# Reworking an Antibody Against a Nuclear Transport Factor 2 Family Protein from *Shewanella*

Target, a nuclear transport factor 2 family protein (possibly one domain of it): MVALPRVIQQYFKAVNQRDMSLFNTCMAADIQVQDEGETHQGIANVQAWQQASIARYQHRCHGISWRQQQTLWYVDTVVTGEFSASPLTLTIVFTLAQQLITQMEFR

Starting antibody, heavy-chain and light-chain variable domains, each numbered sequentially: VH: EVHLLESGGNLVQPGGSLRLSCAASGFTFSLYIMSWVRQAPGKGLEWVSGVNHDGSRTDYADAVKGRFTITRDNSKNTLYLQMNSLRAEDTAIYYCAKAKSYFGPSAPYSWGQGTLVTVSS VL: DIQMTQSPSSLSASVGDRVTITCQASQDIKDRLAWYQQKPGKAPELRIYDATKLRTGVPSRFSGSGSGTDFTFTISSLQPEDIATYYCQQYYSSLLTFGPGTKVDIK

This is the structural model for those sequences.
Amino acid sequence: MVALPRVIQQYFKAVNQRDMSLFNTCMAADIQVQDEGETHQGIANVQAWQQASIARYQHRCHGISWRQQQTLWYVDTVVTGEFSASPLTLTIVFTLAQQLITQMEFR
Amino acid sequence: EVHLLESGGNLVQPGGSLRLSCAASGFTFSLYIMSWVRQAPGKGLEWVSGVNHDGSRTDYADAVKGRFTITRDNSKNTLYLQMNSLRAEDTAIYYCAKAKSYFGPSAPYSWGQGTLVTVSS
Amino acid sequence: DIQMTQSPSSLSASVGDRVTITCQASQDIKDRLAWYQQKPGKAPELRIYDATKLRTGVPSRFSGSGSGTDFTFTISSLQPEDIATYYCQQYYSSLLTFGPGTKVDIK
Repeated sequence: MVALPRVIQQYFKAVNQRDMSLFNTCMAADIQVQDEGETHQGIANVQAWQQASIARYQHRCHGISWRQQQTLWYVDTVVTGEFSASPLTLTIVFTLAQQLITQMEFR
Repeated sequence: EVHLLESGGNLVQPGGSLRLSCAASGFTFSLYIMSWVRQAPGKGLEWVSGVNHDGSRTDYADAVKGRFTITRDNSKNTLYLQMNSLRAEDTAIYYCAKAKSYFGPSAPYSWGQGTLVTVSS
Repeated sequence: DIQMTQSPSSLSASVGDRVTITCQASQDIKDRLAWYQQKPGKAPELRIYDATKLRTGVPSRFSGSGSGTDFTFTISSLQPEDIATYYCQQYYSSLLTFGPGTKVDIK
């Protein structure tokens, strides 16, 4: 099993610790997040999205399995929190460049 | 593009049964709460039933409890409604709807065009 | 379950008029309230969710306000294409319920 890239590990740590400083260090300036049919473009919008989601759902995430295809990392992730579907397993697809996350898609 | 297509609506006699289907595409079906909403001719909207992402939790309006069963098949991206012991008051257009958020409870967000069920003797 | 009421049941207004529809819940539902527009012969379309948030692509003349038990839907300047029936709907409970609807016509 391939090792999960450090930047993705730090992303999960940042979310779980509510550490927006660490979160920002994981992201490219032009980060794009696709979640729940919406697109959040740029670090300011992605920060706002992440903070609002945490405030609403108080969620925690951890990767349970992953695979790499080209520059894409498919990480099966268990999400727990204050929502009726908890625990929920979904796949986060990360695109990495130069040890930063440039795109995330929640599938 | 989210697309929901209902089918299976028909004319049936009171006491009869029907199974409705809703084919889904354009989103990760297995993440979202799905629901059925109906509308009798000339009347308002009435939520019928909902099912969570993996089918492990279902909810029903009192009017249909014990007669209707909601299920989903995530391998086929399809939502179902089994309707038994049908009554005249079940006559309606039945809509399939996808929730806004996968962190339910959440508003029905994307809707199909509906399928007509007519219960008449 | 949570009962929803709406007022008025119908109204007629001129193009350009401000239109206000109210919705009441039988208990505190926080901001878990959606507003739908349904044109004759068509499926309902969500316009507002979480009481005040516009769905992407919804014209800015539509707005929602309120929390708790009392909610208001407003069209700031009625247009001919706004002829429809409008429904409120709570999703605070997993047993979703709709209001009875408000039919909006042009004089």

All structures and outcomes below are computed by a model; none has been measured in a laboratory.

## Heavy-chain Phe103→Tyr + Pro105→Ile

Do heavy-chain Phe103→Tyr + Pro105→Ile strengthen or weaken the complex with the target?

Prediction: They strengthen it, and this design becomes the running best in place of the starting antibody. Both residues sit in CDR-H3. Phe103 packs against target Tyr57, Val79, Phe83 and Leu88. Tyr103 keeps Tyr57 and Phe83, adds Glu36, and its backbone hydrogen-bonds with the backbone of Ala85. Residue 105 only grazes Ser84, before and after. Elsewhere, heavy-chain Tyr109 gains contact with Gly37, while Thr28 and Leu31 lose packing on the target. A likely reason is that tyrosine keeps the aromatic ring but adds a polar group that tolerates Glu36 better. The mutations come together, so neither can be credited alone.

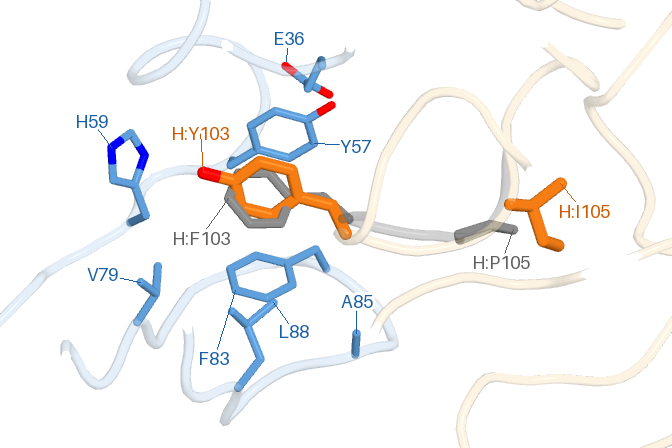
Heavy-chain Phe103→Tyr + Pro105→Ile, with the old side chains gray, the new ones orange and target residues, including Glu36, Tyr57, Phe83 and Ala85, in blue. Dashes in these pictures mark polar contacts in a single prediction; the text goes by what most predictions agree on, which may be fewer bonds.

## Heavy-chain Tyr103→Arg + Ile105→Gln

Do heavy-chain Tyr103→Arg + Ile105→Gln hurt the antibody's binding?

Prediction: Yes, they hurt it badly, and the running best stays as it was. In that design Tyr103 packs on target Glu36, Tyr57 and Phe83, while Ile105 lightly touches Ser84. The model is too unsure of the new complex for its contacts to be read. Arginine could in principle attract Glu36, but it has no aromatic ring to offer Tyr57 and Phe83, which may be the larger loss. How much Gln105 contributes is unknown.

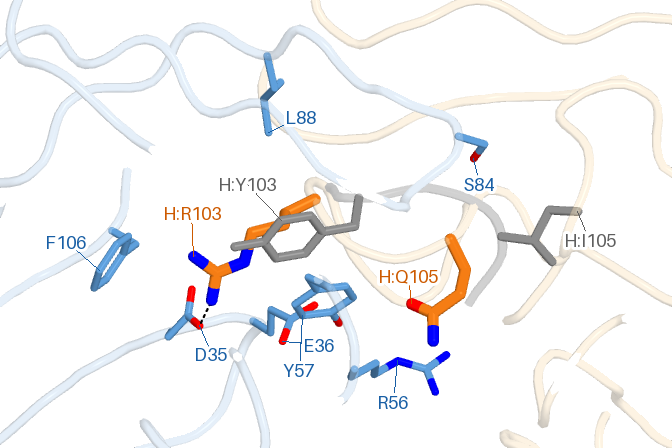
Heavy-chain Tyr103→Arg + Ile105→Gln, shown with target residues including Glu36, Tyr57 and Ser84.

## Heavy-chain Leu31→Phe + Light-chain Tyr91→Ile

Following heavy-chain Leu31→Phe + light-chain Tyr91→Ile, how does the antibody compare with the running best in its binding to the target?

Prediction: It binds far worse, so neither mutation is kept. Heavy-chain Leu31, in CDR-H1, lies at the edge of the interface and makes slight contact with target Thr89, Leu90 and Arg107. Light-chain Tyr91, in CDR-L3, has no lasting contact with the target. With either residue doing so little directly, the contacts don't explain so large a drop, and the new complex is modelled too uncertainly to help.

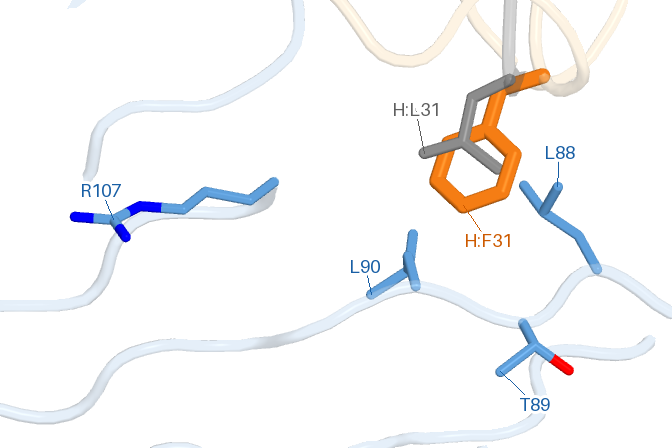
Heavy-chain Leu31→Phe, shown with target Leu88, Thr89, Leu90 and Arg107.

## Light-chain Asp50→Gln + Arg55→Tyr

Do light-chain Asp50→Gln + Arg55→Tyr strengthen or weaken the complex with the target?

Prediction: They weaken it greatly, and the running best is unchanged. Both positions are in CDR-L2. Asp50 forms a salt bridge with target Arg56, and Arg55 lies close to Glu38 without firm contact. Glutamine is uncharged, so it cannot keep the salt bridge; that may be part of the loss. Arg55→Tyr also removes a positive charge near Glu38, and the two effects cannot be separated here. No reliable new contacts are available.

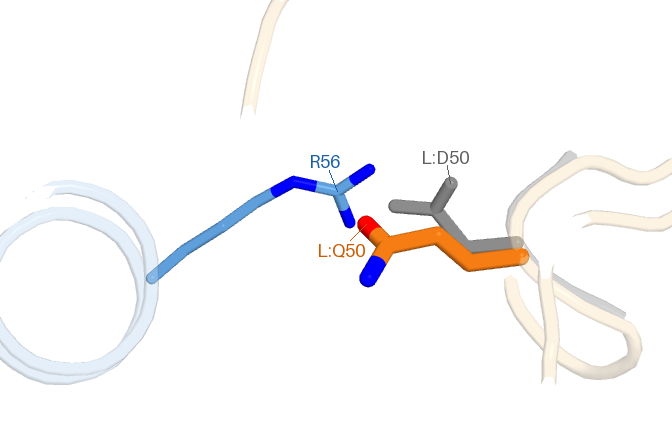
Light-chain Asp50→Gln, laid onto the earlier design's pose, shown with target Arg56.

## Heavy-chain Gly104→Ile + Light-chain Tyr49→Met

Do heavy-chain Gly104→Ile + light-chain Tyr49→Met hurt the antibody's binding?

Prediction: Yes, binding falls sharply, and both mutations are dropped. Gly104 is in CDR-H3, where it sits lightly against target Ser84 and Ala85. Light-chain Tyr49 is a framework residue that packs on Glu38. Isoleucine puts a bulky side chain where glycine has none, so crowding is a plausible cause. Losing the tyrosine may matter too, but the modelled complex is too uncertain to show which change dominates.

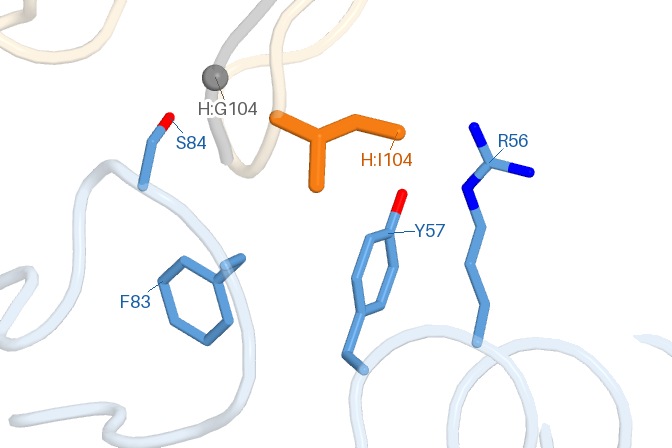
Heavy-chain Gly104→Ile, shown with target Arg56, Tyr57, Phe83 and Ser84.

## Heavy-chain Pro108→Phe

Following heavy-chain Pro108→Phe, how does the antibody compare with the running best in its binding to the target?

Prediction: It binds better, and Phe108 is carried forward. Position 108 is in CDR-H3, yet neither proline nor phenylalanine makes lasting contact with the target. The visible differences are nearby: heavy-chain Tyr102 now packs on target Asp35 and Glu36, while Ser101 no longer packs on Glu36. Because this is a single mutation, the predicted gain belongs to it. The effect is probably indirect, through the shape of the loop, though the contacts alone don't prove that.

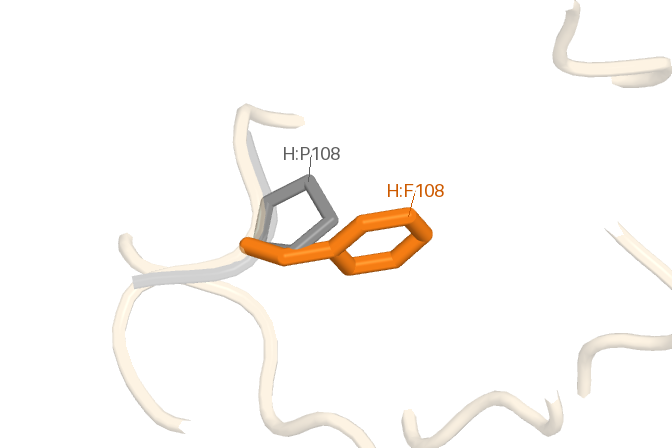
Heavy-chain Pro108→Phe, with no target residue close enough to be drawn.

## Light-chain Arg32→Tyr

Does light-chain Arg32→Tyr strengthen or weaken the complex with the target?

Prediction: It does neither, and the running best keeps Arg32. This CDR-L1 residue places its positive charge close to target Arg56, which is also positive. Tyr32 removes that clash of like charges and packs on Arg56 instead. The local chemistry looks friendlier, but the predicted binding hardly moves, so this spot seems to carry little weight.

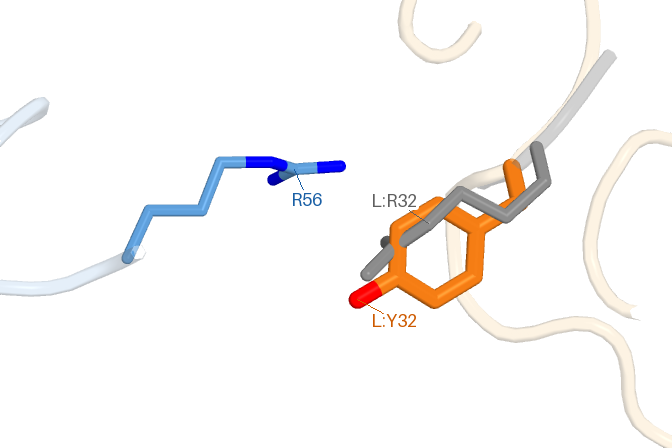
Light-chain Arg32→Tyr, shown with target Arg56.

## Light-chain Leu54→Glu + Thr56→Asn

Do light-chain Leu54→Glu + Thr56→Asn hurt the antibody's binding?

Prediction: Yes, they hurt it, and the running best stands. Both residues are in CDR-L2. Thr56 uses its backbone and its side chain to hydrogen-bond target Glu38, packs on that residue, and reaches the backbone of Thr39 with its side chain. Asn56 keeps all of these contacts. Leu54, by contrast, grazes Glu38, and Glu54 loses even that. Two negative charges near each other would repel, which is a reasonable suspicion for the loss, though the pair was not tested separately.

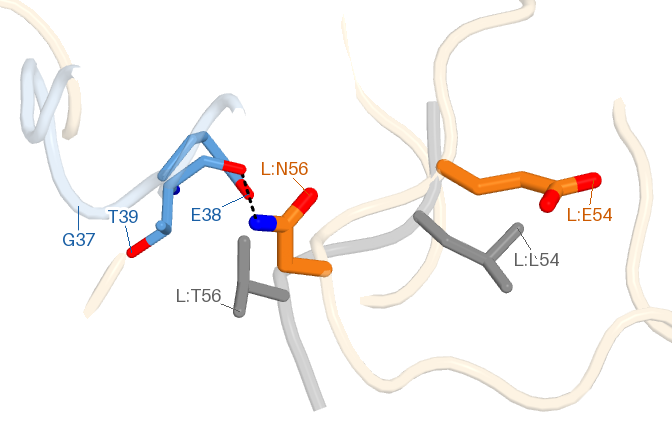
Light-chain Leu54→Glu + Thr56→Asn, shown with target Gly37, Glu38 and Thr39.

## Heavy-chain Tyr102→Lys

Following heavy-chain Tyr102→Lys, how does the antibody compare with the running best in its binding to the target?

Prediction: It binds worse, so Tyr102 stays. In CDR-H3, Tyr102 hydrogen-bonds target Asp35 and packs on Asp35, Glu36, Leu88 and Leu90. Lys102 forms salt bridges with Asp35 and Glu36, adds a backbone hydrogen bond to Glu36, and packs on Leu88, Leu90 and Phe106. On paper that is a rich set of contacts. The likely cost is the aromatic ring, which can serve the acidic and greasy sides of this site at once.

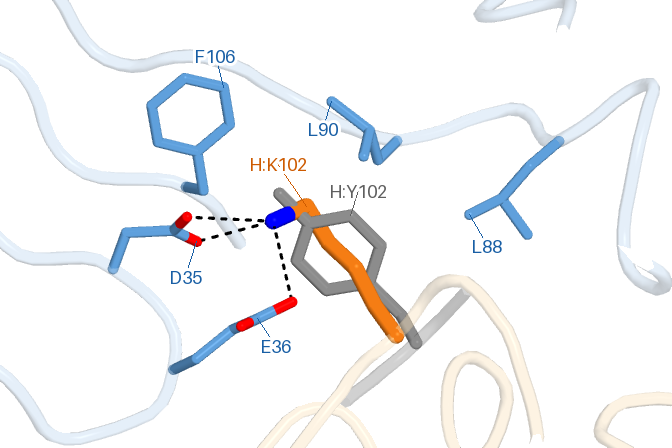
Heavy-chain Tyr102→Lys, shown with target Asp35, Glu36, Leu88, Leu90 and Phe106.

## Heavy-chain Tyr102→Arg + Light-chain Tyr49→Lys

Do heavy-chain Tyr102→Arg + light-chain Tyr49→Lys strengthen or weaken the complex with the target?

Prediction: They weaken it greatly, and neither is kept. Arg102 still packs on target Leu88 and Leu90, but it gives up Asp35 and Glu36 and its side chain hydrogen-bonds the backbone of Arg107. Light-chain Lys49 loses the packing that Tyr49 had on Glu38. The whole pose shifts: heavy-chain Tyr103 picks up Asp35, while heavy-chain Lys100 loses its salt bridge with Glu38 and its hydrogen bond to the backbone of Glu36. Losing that charge pairing probably contributes, but the two mutations share the blame.

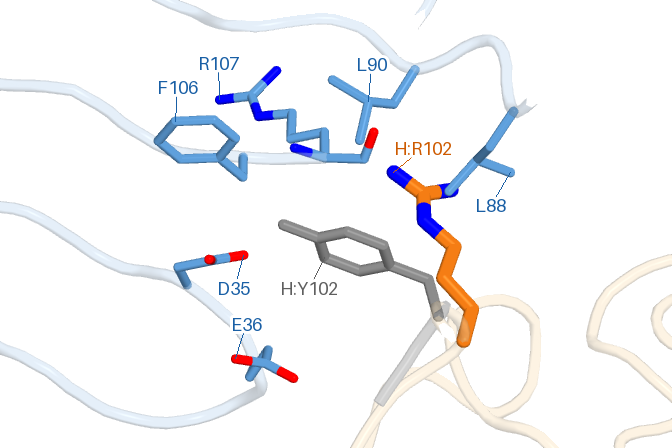
Heavy-chain Tyr102→Arg, shown with target residues including Asp35, Glu36, Leu88, Leu90 and Arg107.

## Heavy-chain Tyr109→Pro + Light-chain Asp31→Asn

Do heavy-chain Tyr109→Pro + light-chain Asp31→Asn hurt the antibody's binding?

Prediction: Yes, severely, and the running best is retained. Heavy-chain Tyr109, late in CDR-H3, packs on target Gly37; Pro109 has no lasting contact. Light-chain Asp31, in CDR-L1, sits near Arg56, and Asn31 drifts out of contact. Heavy-chain Tyr102 also stops packing on Asp35. Asparagine lacks the negative charge that would attract Arg56, which may explain part of the drop; the share due to proline is unresolved.

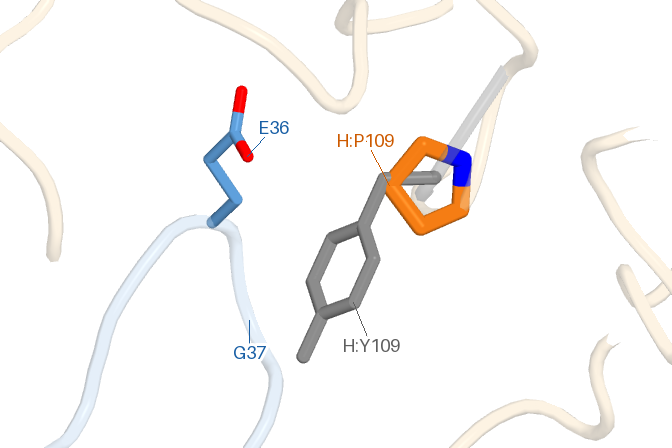
Heavy-chain Tyr109→Pro, shown with target Glu36 and Gly37.

## Heavy-chain Leu31→Ser + Ser101→Asp

Following heavy-chain Leu31→Ser + Ser101→Asp, how does the antibody compare with the running best in its binding to the target?

Prediction: It binds far worse, and both mutations are set aside. Ser101, in CDR-H3, hydrogen-bonds target Glu36, while Leu31 in CDR-H1 only brushes Thr89, Leu90 and Arg107. Aspartate would bring a negative charge up to the negative Glu36, so repulsion is a likely contributor. The new complex is not modelled confidently enough to confirm this, or to rule out a part for Ser31.

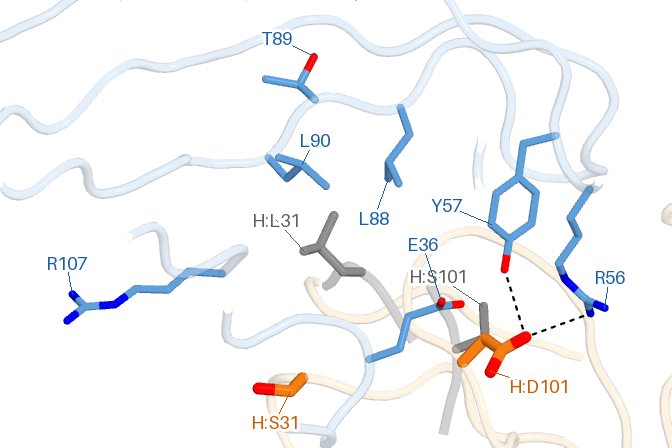
Heavy-chain Leu31→Ser + Ser101→Asp, shown with target residues including Glu36, Tyr57, Leu90 and Arg107.

## Heavy-chain Tyr109→Ser + Light-chain Lys53→Asn

Do heavy-chain Tyr109→Ser + light-chain Lys53→Asn strengthen or weaken the complex with the target?

Prediction: They strengthen it, and the pair joins the running best. Heavy-chain Tyr109 packs on target Gly37, a contact that Ser109 gives up. Light-chain position 53, in CDR-L2, has no lasting contact with the target as either lysine or asparagine. A contact is lost and none is gained, so the contacts don't explain the improvement. Nor can it be assigned to one mutation. What it does suggest is that the Tyr109 contact is dispensable.

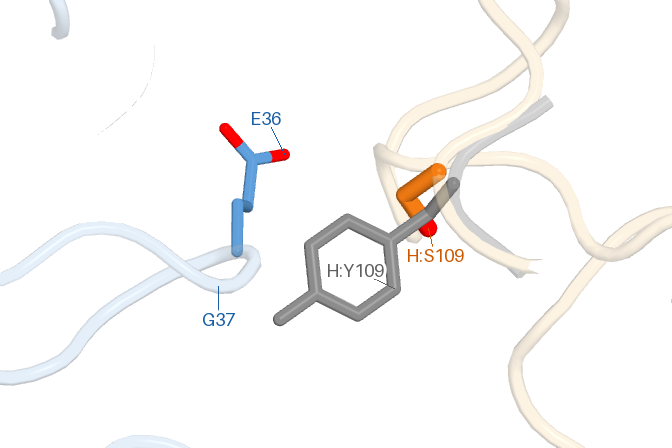
Heavy-chain Tyr109→Ser, shown with target Glu36 and Gly37.

## Light-chain Arg32→Lys + Asp50→Tyr

Do light-chain Arg32→Lys + Asp50→Tyr hurt the antibody's binding?

Prediction: No, binding is essentially unchanged, and the running best keeps Arg32 and Asp50. Lys32 lies lightly against target Arg56, still positive beside positive. Asp50 gives up its salt bridge with Arg56, but Tyr50 packs on that same residue and hydrogen-bonds Tyr57. The new packing and hydrogen bond probably make up for the lost charge pairing.

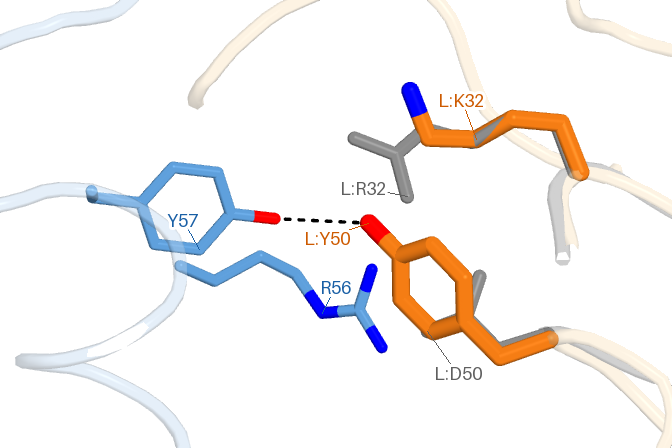
Light-chain Arg32→Lys + Asp50→Tyr, shown with target Arg56 and Tyr57.

## Light-chain Arg32→Asn

Following light-chain Arg32→Asn, how does the antibody compare with the running best in its binding to the target?

Prediction: It binds comparably, and the mutation is not carried forward. Asn32 replaces the uneasy closeness of two positive charges with a hydrogen bond to target Arg56. Even so, the balance barely changes. The likeliest reading is that position 32 lies where the interface is forgiving.

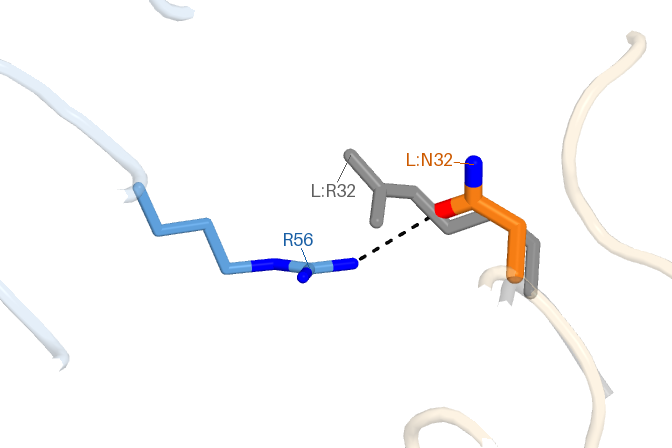
Light-chain Arg32→Asn, shown with target Arg56.

## Heavy-chain Leu31→Tyr + Light-chain Asp50→Ser

Do heavy-chain Leu31→Tyr + light-chain Asp50→Ser strengthen or weaken the complex with the target?

Prediction: They weaken it greatly, and the running best holds. Heavy-chain Tyr31 actually packs more firmly than leucine, on target Leu90 and Arg107. Light-chain Ser50, however, only skims Arg56 where Asp50 formed a salt bridge, and heavy-chain Tyr102 loses its packing on Asp35. Serine is small and uncharged, so it offers little in exchange for the salt bridge. That may be the main cost, though Tyr31 is not cleared.

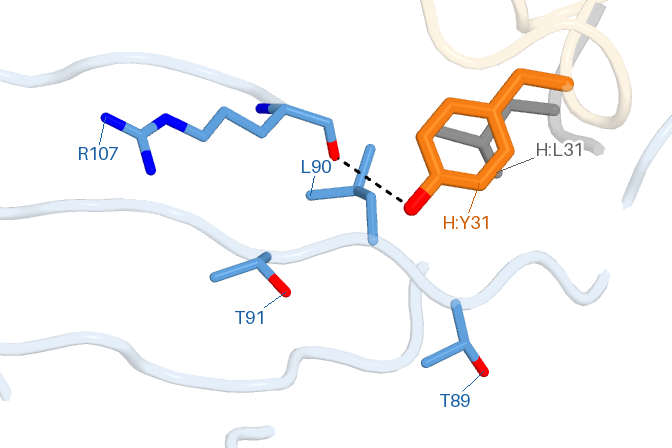
Heavy-chain Leu31→Tyr, shown with target Thr89, Leu90, Thr91 and Arg107.

## Heavy-chain Lys100→Asn

Does heavy-chain Lys100→Asn hurt the antibody's binding?

Prediction: Yes, it hurts binding badly, and Lys100 stays. This CDR-H3 lysine forms a salt bridge with target Glu38, packs on it, and uses its side chain to hydrogen-bond the backbone of Glu36. Asn100 merely touches Glu36. Asparagine is shorter and has no charge, so it probably cannot replace the pairing with Glu38. As a single mutation, this one puts the loss squarely on position 100.

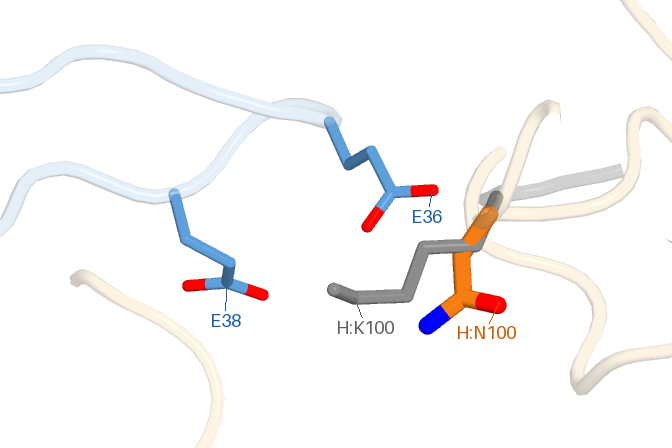
Heavy-chain Lys100→Asn, shown with target Glu36 and Glu38.

## The Design That Remains

The overall best carries heavy-chain Phe103→Tyr, Pro105→Ile, Pro108→Phe and Tyr109→Ser, plus light-chain Lys53→Asn. It is predicted to bind far better than the starting antibody, in a confidently modelled complex.

Final antibody, heavy-chain and light-chain variable domains: VH: EVHLLESGGNLVQPGGSLRLSCAASGFTFSLYIMSWVRQAPGKGLEWVSGVNHDGSRTDYADAVKGRFTITRDNSKNTLYLQMNSLRAEDTAIYYCAKAKSYYGISAFSSWGQGTLVTVSS VL: DIQMTQSPSSLSASVGDRVTITCQASQDIKDRLAWYQQKPGKAPELRIYDATNLRTGVPSRFSGSGSGTDFTFTISSLQPEDIATYYCQQYYSSLLTFGPGTKVDIK

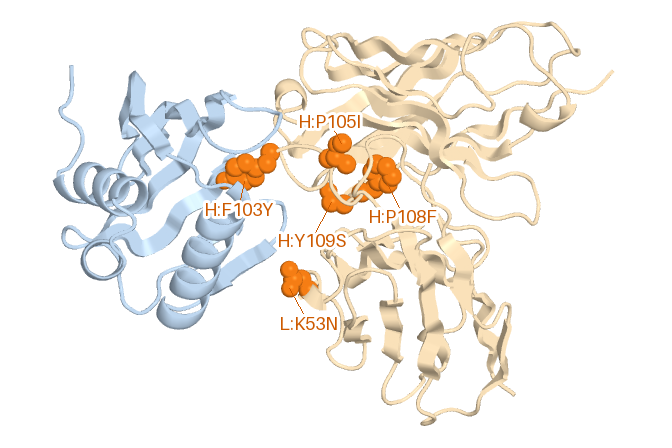
The whole final complex, with the target pale blue, the antibody pale orange and the side chains that differ from the start as orange spheres.

## What This Target Wants from a Binder

The predictions favor a heavy-chain CDR-H3 that matches a mixed surface, acidic at Asp35, Glu36 and Glu38 and greasy or aromatic at Tyr57, Phe83, Leu88 and Leu90. Position 100 wants a long, positive side chain for Glu38. Position 102 wants tyrosine: lysine alone is worse despite its salt bridges, and arginine fares badly in a paired change. Position 103 also appears to favor tyrosine, though both tests there included position 105. Ser101 and Gly104 are best left small, and a negative charge at 101 is a poor bet beside Glu36.

On the light chain, target Arg56 is the anchor. Position 50 should hold it with aspartate's charge or, it seems, tyrosine's packing; glutamine and serine appear in losing pairs. Asp31 is worth keeping, with the same caution. Position 32 tolerates several side chains. Near Glu38, keep Tyr49, keep a hydrogen-bonding residue at 56, and avoid adding negative charge at 54.

Finally, contact lists have limits. Phe108 helps without touching the target, and every change to Leu31 came in a pair that lost heavily, for reasons its slight contacts do not reveal.